# Designing a helical minibinder against a WD40 repeat protein

The surface our binder covers is a largely hydrophobic patch on a WD40 repeat domain-containing protein from Cyanophyceae. Helices rich in leucine and aromatic residues form one side, and strands and loops form the other. The binder lays two helices across it.

Target sequence: MLLFWRCLLWNLQTQKLIATLTGHPNWVNSVAISADGKTLASASADNTIKLWDLQTQKQIKTLTGYSNSVYSVAWSPDSKILASASADNTIKLWNLQTQKEFPTLTGHSDSVYSVAFSPDDKTLASASADKTIMLWKFDFDNLLKHGCDWVRPYLQNNPNVSDSDRHLCDGIP

Starting binder: NSEEEKKRLELLERLIELIKKPGEDSDDEERKEVLKDLIEILKVVKEMMKEEEEEEEEEEEEQ

Predicted complex (target, then binder):
Amino acid sequence: MLLFWRCLLWNLQTQKLIATLTGHPNWVNSVAISADGKTLASASADNTIKLWDLQTQKQIKTLTGYSNSVYSVAWSPDSKILASASADNTIKLWNLQTQKEFPTLTGHSDSVYSVAFSPDDKTLASASADKTIMLWKFDFDNLLKHGCDWVRPYLQNNPNVSDSDRHLCDGIP
Amino acid sequence: NSEEEKKRLELLERLIELIKKPGEDSDDEERKEVLKDLIEILKVVKEMMKEEEEEEEEEEEEQ
């Protein structure tokens, strides 16, 4: 006897079951519906994410590459990027139009339980068993500030720095 | 715009190169943490820029 775990779709106005989506052979830990309402992502203890077309109720794709359970999925507000959190300590981002995985974020030292996008899609928050919440900011101003905060004392105080490098962080708060 | 983003990318890559250089008496663990965060996020941003350029080229060809 095969044991399959399900995602249930409900009509909230009528409180009636619309559909049951079956295909994961292990626990389904998280579901997320894209902002355009067309796609559901499901994260599972089977180490995969499945994508489902909500109109046809059929599985579209299985995303693989995790070495442990996937605990959480979240869509970017523009429905272009899916973020995932895994027991393998990683966060993965997927561009689903190109079907490419972005480079993996590995800053956590223990299982990642949850991810969420900011409404402007520029920040991803992650929560981990390492007892931290990390904010991943994908804009150049934040990256430049962070790098310049660290390097500015070296640039100002080292006589071996070229003139162009000495002024590299001018204009960066 | 993509030209401003390219200039910012060049600046950030130069910053990373400077941070990679070991300084005398610098704390290697703090430097490793700063580098790890910057490099991981930069790789994601580079891929996002690549996707934007591909979308712009497709739109121009369709016009």

All structures and changes in binding described here are computed, not measured. Each candidate makes one or two swaps in the baseline, the best design so far, and is compared with it. Residues numbered up to 63 are the binder's, and all higher numbers are the target's.

## Candidate 1: V45→R

V45, on the binder's second helix, rests against target F138 and F140. Predicted affinity rises with arginine, and R45 joins the baseline.

The arginine lies against F138 and L143 and hydrogen-bonds to the F138 backbone. Its long stem probably preserves nonpolar contact while its tip reaches a partner that valine cannot use.

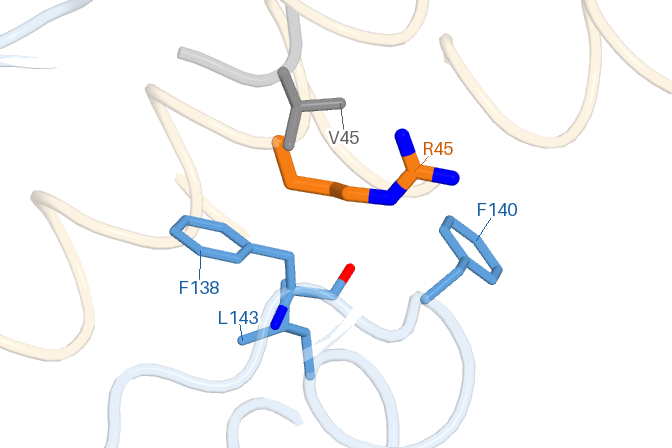
V45→R beside target F138, F140 and L143, with the old side chain gray, the new one orange and target residues blue. Dashes in these pictures mark polar contacts in a single prediction; only those that persist from model to model count as bonds in the text.

## Candidate 2: L11→I + S26→I

L11, on the first helix, contacts target L144 and L168, while S26, on the second, has no lasting partner. The pair brings a predicted loss and is dropped.

I11 keeps both leucines and I26 reaches W150, but the binder shifts, losing contact with Y154 and L155. That movement may outweigh the added hydrophobic contact.

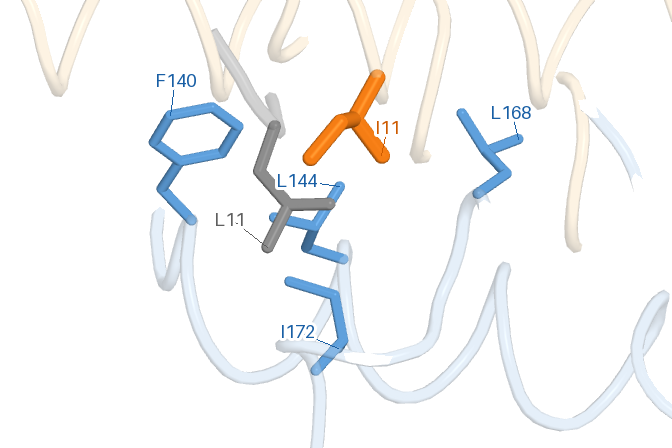
L11→I among target F140, L144, L168 and I172.

## Candidate 3: L11→Q + E40→Q

L11 again starts against target L144 and L168. E40, on the second helix, touches L105 and hydrogen-bonds to the T106 side chain and backbone. The result is a predicted gain, and both glutamines are carried forward.

Q11 retains its leucine contacts and adds a hydrogen bond to the L168 backbone. Q40 keeps the bonds to T106 without carrying a charge. Either swap could be responsible.

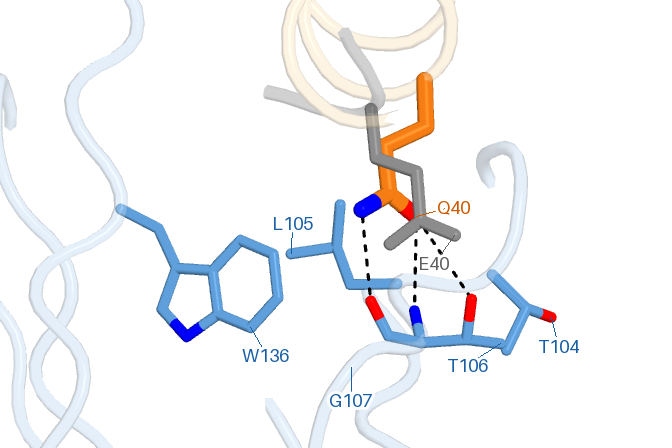
E40→Q near target L105, T106 and W136.

## Candidate 4: K36→S

K36, on the second helix, only grazes target T106 and G107. With serine, predicted affinity holds steady, so the baseline stands.

S36 makes no regular contact, which suggests the lysine contributes little here.

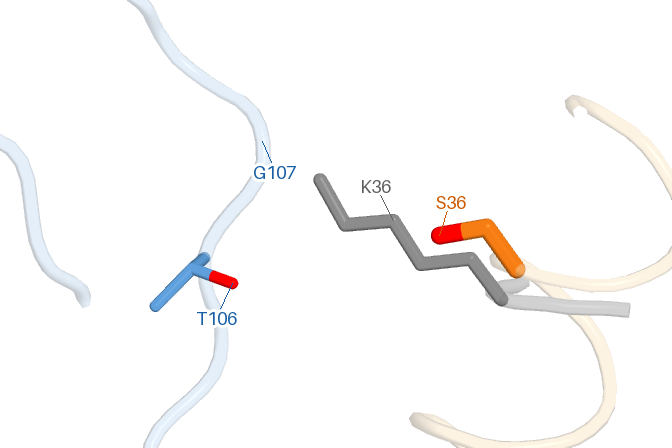
K36→S beside target T106 and G107.

## Candidate 5: L38→Q + E51→V

On the second helix, L38 sits against target L143 and H146, and E51 hydrogen-bonds to N95. Predicted affinity falls sharply, and neither swap is kept.

Q38 hydrogen-bonds to H146 but leaves L143, while D37 loses its own bond to H146. V51 touches N95 without bonding to it. A polar amide may be a poor substitute for leucine beside L143, though the two swaps cannot be separated.

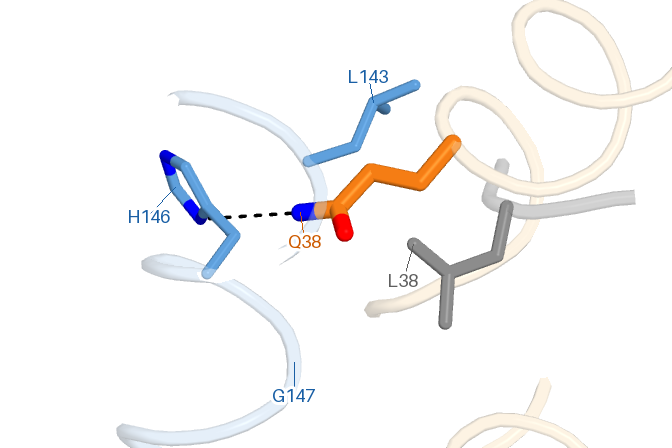
L38→Q with target L143, H146 and G147.

## Candidate 6: V34→P + E51→D

V34, on the second helix, touches target H146 and W150, and E51 has its bond to N95. The prediction is about even, and the baseline stays.

D51 still bonds to N95. P34 loses the valine's contacts, but L35 picks up W150 and P22 meets Y154, perhaps compensating.

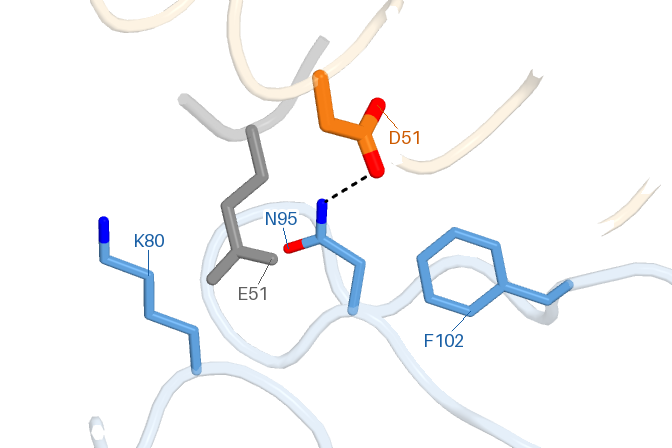
E51→D near target K80, N95 and F102.

## Candidate 7: R31→Q + I41→L

Along the second helix, R31 leans on target W150, and I41 nestles among W136, F138 and L143. Predicted binding hardly moves, so both swaps are set aside.

L41 fills the same site, consistent with exchanging one isomer for another. Q31 only brushes W150, which P22 now touches.

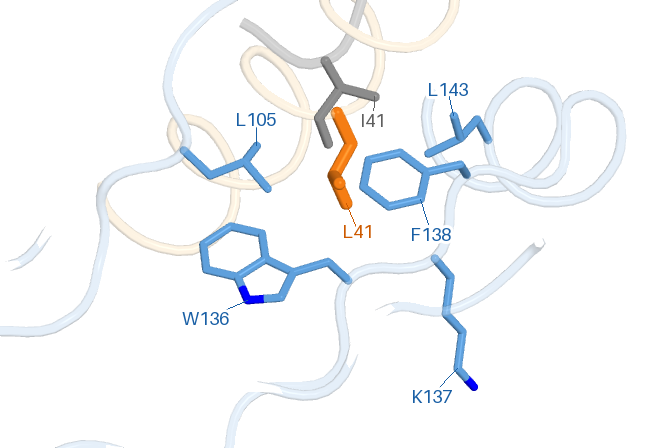
I41→L among target L105, W136, F138 and L143.

## Candidate 8: L9→P + L12→Y

Both leucines lie on the first helix and contact target F140, with L12 also reaching L143 and L144. A large predicted loss rules this candidate out.

No reliable binding arrangement emerges, so there are no contacts to interpret. Proline may disrupt the helix, and tyrosine may be too bulky for the space L12 occupies.

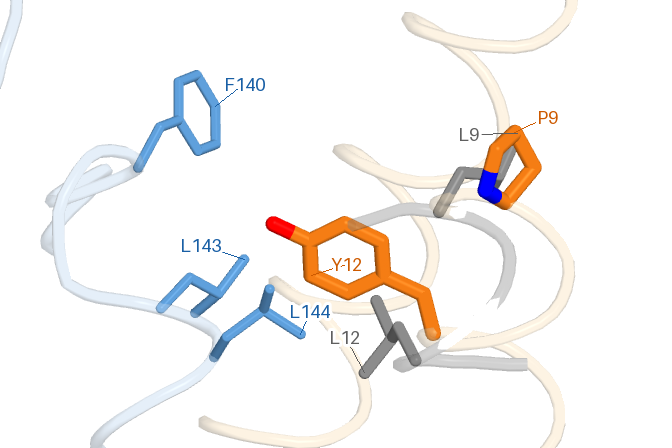
L9→P and L12→Y with target F140, L143 and L144.

## Candidate 9: L18→Y

L18, on the first helix, touches target D165. Tyrosine leaves predicted affinity essentially unchanged and is not adopted.

Y18 spreads over Y154, L155, V161, D165 and L168 and hydrogen-bonds to D165. Meanwhile, Q11 and L15 lose packing against L168, so the ring may be trading one set of contacts for another.

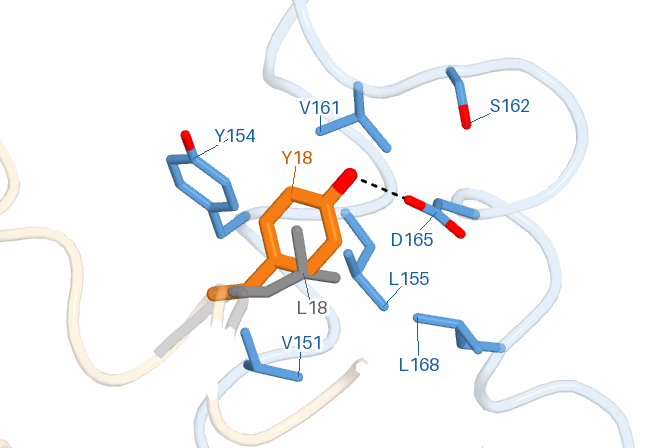
L18→Y near target Y154, L155, V161, D165 and L168.

## Candidate 10: Q11→I + V34→Q

Q11 touches target L144 and L168 and bonds to the L168 backbone, while V34 touches H146 and W150. There is no clear predicted change, and the baseline remains.

I11 keeps only L168, and Q34 only W150. New contacts from K21 and P22 to Y154 may offset these losses. The backbone bond from Q11 appears dispensable in this setting.

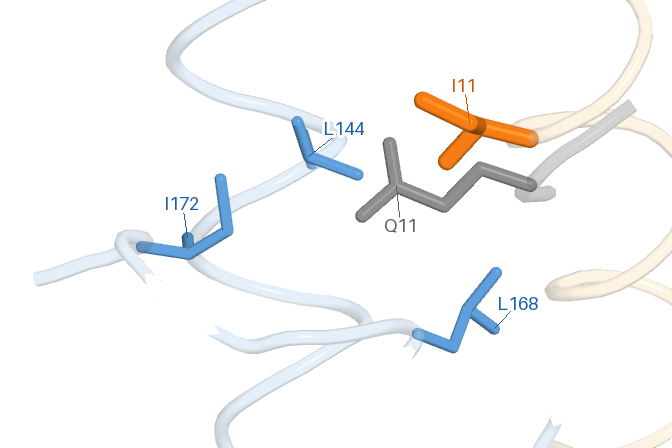
Q11→I beside target L144, L168 and I172.

## Candidate 11: L18→Y + E51→M

The baseline still has L18 against target D165 and E51 bonded to N95. Together, these swaps give a predicted gain and become part of the baseline.

Y18 covers V151, Y154, L155, D165 and L168. M51 settles against K80, I81, N95 and F102, a partly nonpolar site that should suit a long, flexible side chain. Q11 also gains a bond to the D170 backbone. Since Y18 alone makes little difference, M51 is the likelier contributor, but it may depend on the tyrosine.

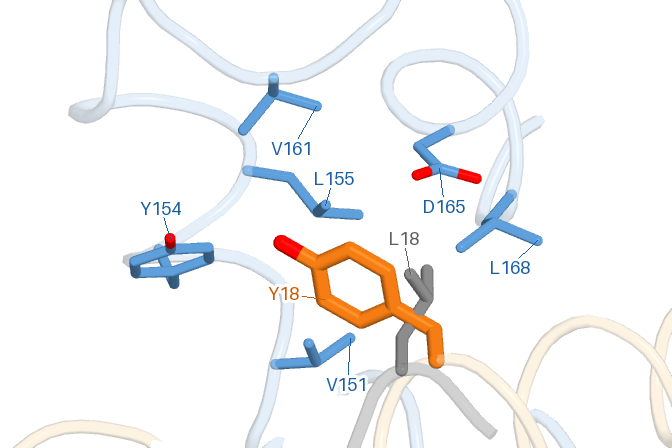
L18→Y among target V151, Y154, L155, D165 and L168.

## Candidate 12: L42→I

L42, on the second helix, makes only glancing contact with target F140 and L143. Predicted affinity falls with isoleucine, so leucine stays.

I42 has no consistent partner, and the bonds from Q11 to D170 and K36 to T106 disappear. Branching next to the backbone may disturb how the helices sit, but the local contacts do not explain the loss.

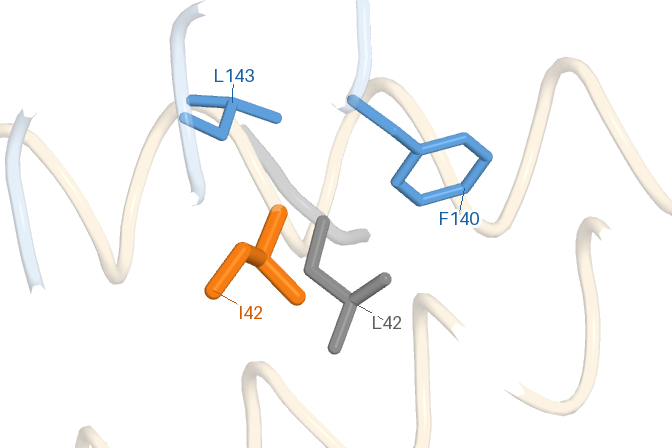
L42→I near target F140 and L143.

## Candidate 13: D28→E + E47→G

On the second helix, D28 has no regular target contact, and E47 lies against F102. The predicted loss is steep, and the pair is discarded.

E28 remains unengaged, while G47 gives up F102 and scarcely reaches P103. Glycine is the more plausible cause because it removes a side chain and tends to destabilize helices, although it is not tested alone.

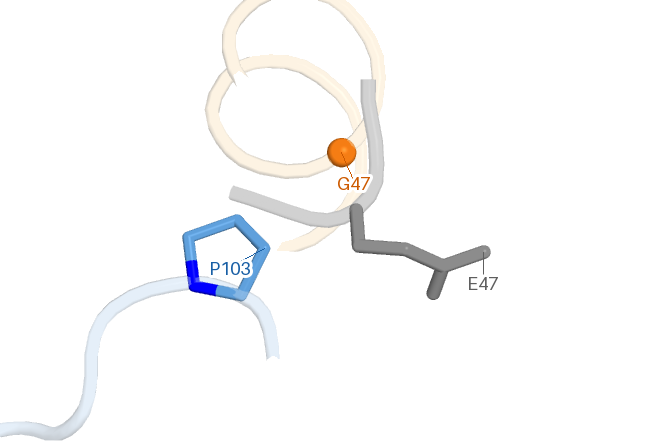
E47→G near target P103, with the old binder overlaid on the new pose.

## Candidate 14: I19→L + K43→D

I19, on the first helix, contacts target W150, and K43, on the second, contacts P103. Predicted affinity stays level, leaving the baseline in place.

L19 and D43 keep those same partners. That a charge reversal is tolerated suggests the P103 contact does not rely on charge.

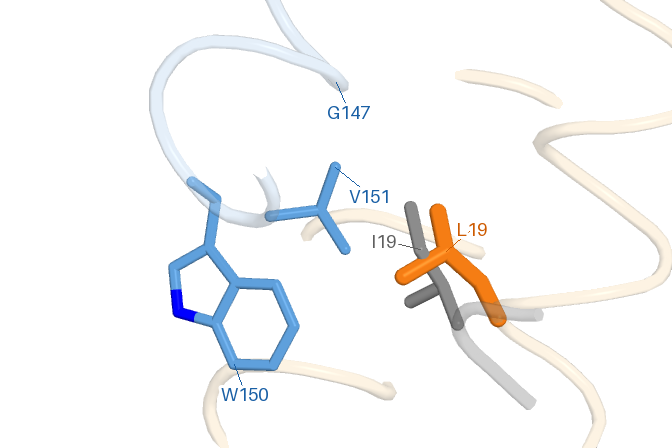
I19→L beside target G147, W150 and V151.

## Candidate 15: Q40→E + V44→I

Q40 touches target L105 and bonds to the T106 backbone. One helical turn along, V44 fits among F102, L105 and F138. Predicted affinity drops substantially, and both swaps are rejected.

E40 bonds to T106 and I44 adds L93 and P103, yet D37 loses its hold on H146. The larger isoleucine may displace the helix, or the restored charge may be costly so close to the target.

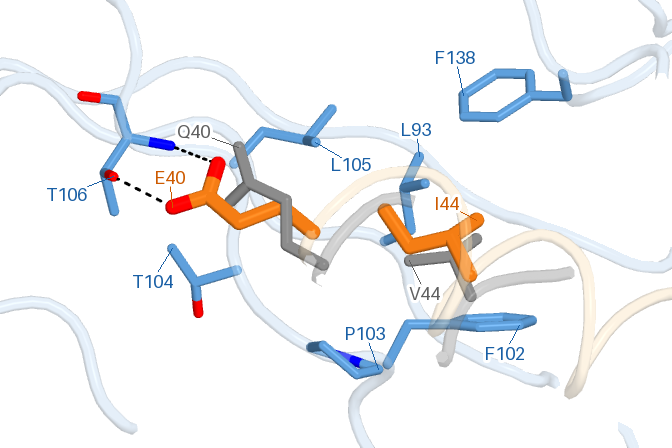
Q40→E and V44→I near target L93, F102, P103, L105, T106 and F138.

## Candidate 16: L9→Y + D37→E

L9 rests on target F140, and D37, on the second helix, hydrogen-bonds to H146. This combination produces a large predicted loss and goes no further.

Y9 stays on F140, but L12 loses that contact. E37 makes no bond to H146 and hardly meets it. The ring may crowd its neighbor, or the longer acid may be misplaced for the histidine.

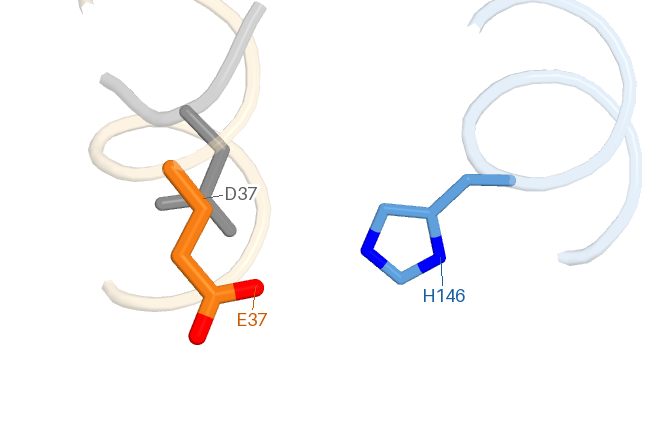
D37→E beside target H146.

## Candidate 17: Q11→F

Q11 touches target L144 and bonds to the backbones of L168 and D170. With phenylalanine, predicted affinity falls a long way, so glutamine is retained.

F11 contacts L144, L168 and I172 but cannot make either side-chain hydrogen bond. Because isoleucine also lacks those bonds and is tolerated in candidate 10, the ring's bulk probably matters as well.

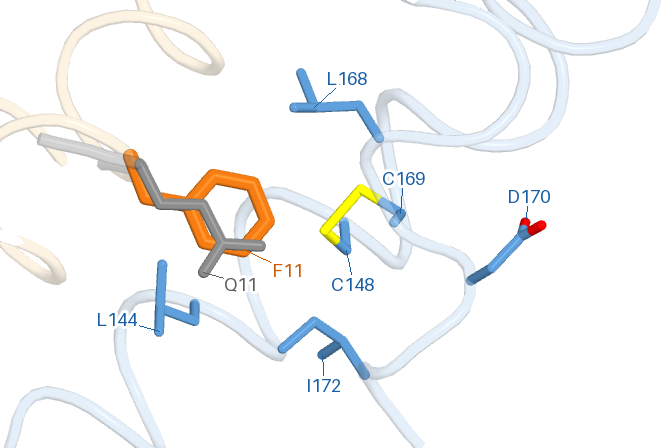
Q11→F among target L144, L168, D170 and I172.

## The resulting design

The best design is candidate 11, which differs from the start by L11→Q + L18→Y + E40→Q + V45→R + E51→M. It shows a large predicted gain over the starting binder, and its interface is modelled with confidence.

Final binder: NSEEEKKRLEQLERLIEYIKKPGEDSDDEERKEVLKDLIQILKVRKEMMKMEEEEEEEEEEEQ

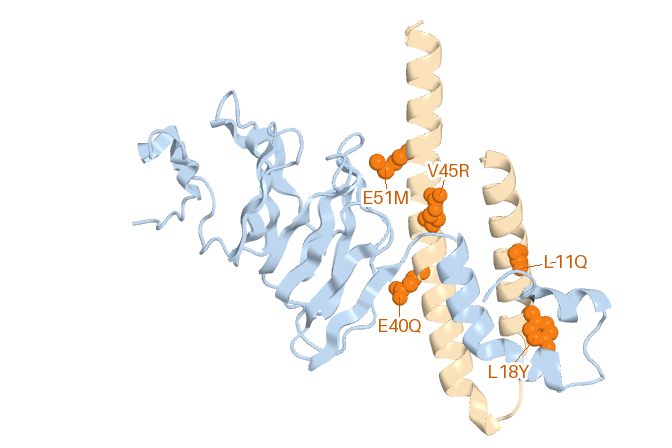
The final complex, with the target pale blue, the binder pale orange and side chains that differ from the start as orange spheres.

## What this target wants from a binder

The predictions favor a core of modestly sized hydrophobic side chains. Binder L9, L12, L15, L38, I41 and V44 cover the surface running from target F102 and L105 through F138, F140, L143 and L144 to C148. Leucine also fits at 41, and at 19 against target W150.

Around that core, they favor side chains that combine packing with a hydrogen bond. R45 reaches the backbone of target F138 and is the only swap to give a predicted gain on its own. Q11 bonds near L168 and Q40 at T106, while the short D37 pairs with H146. Toward the ends of the patch, M51 against target I81 and F102 is favored in combination with Y18 against Y154 and L155. Binder positions 31, 34, 36 and 43 appear more forgiving.

The predictions argue against phenylalanine at 11 and isoleucine at 42. On the less direct evidence of paired swaps, they also discourage proline at 9, glycine at 47, tyrosine at 9 or 12, glutamine at 38, glutamate at 37, and isoleucine at 44 together with glutamate at 40. On this surface, a larger side chain or an extra contact does not by itself raise predicted affinity, and it should be judged by what happens to its neighbors too.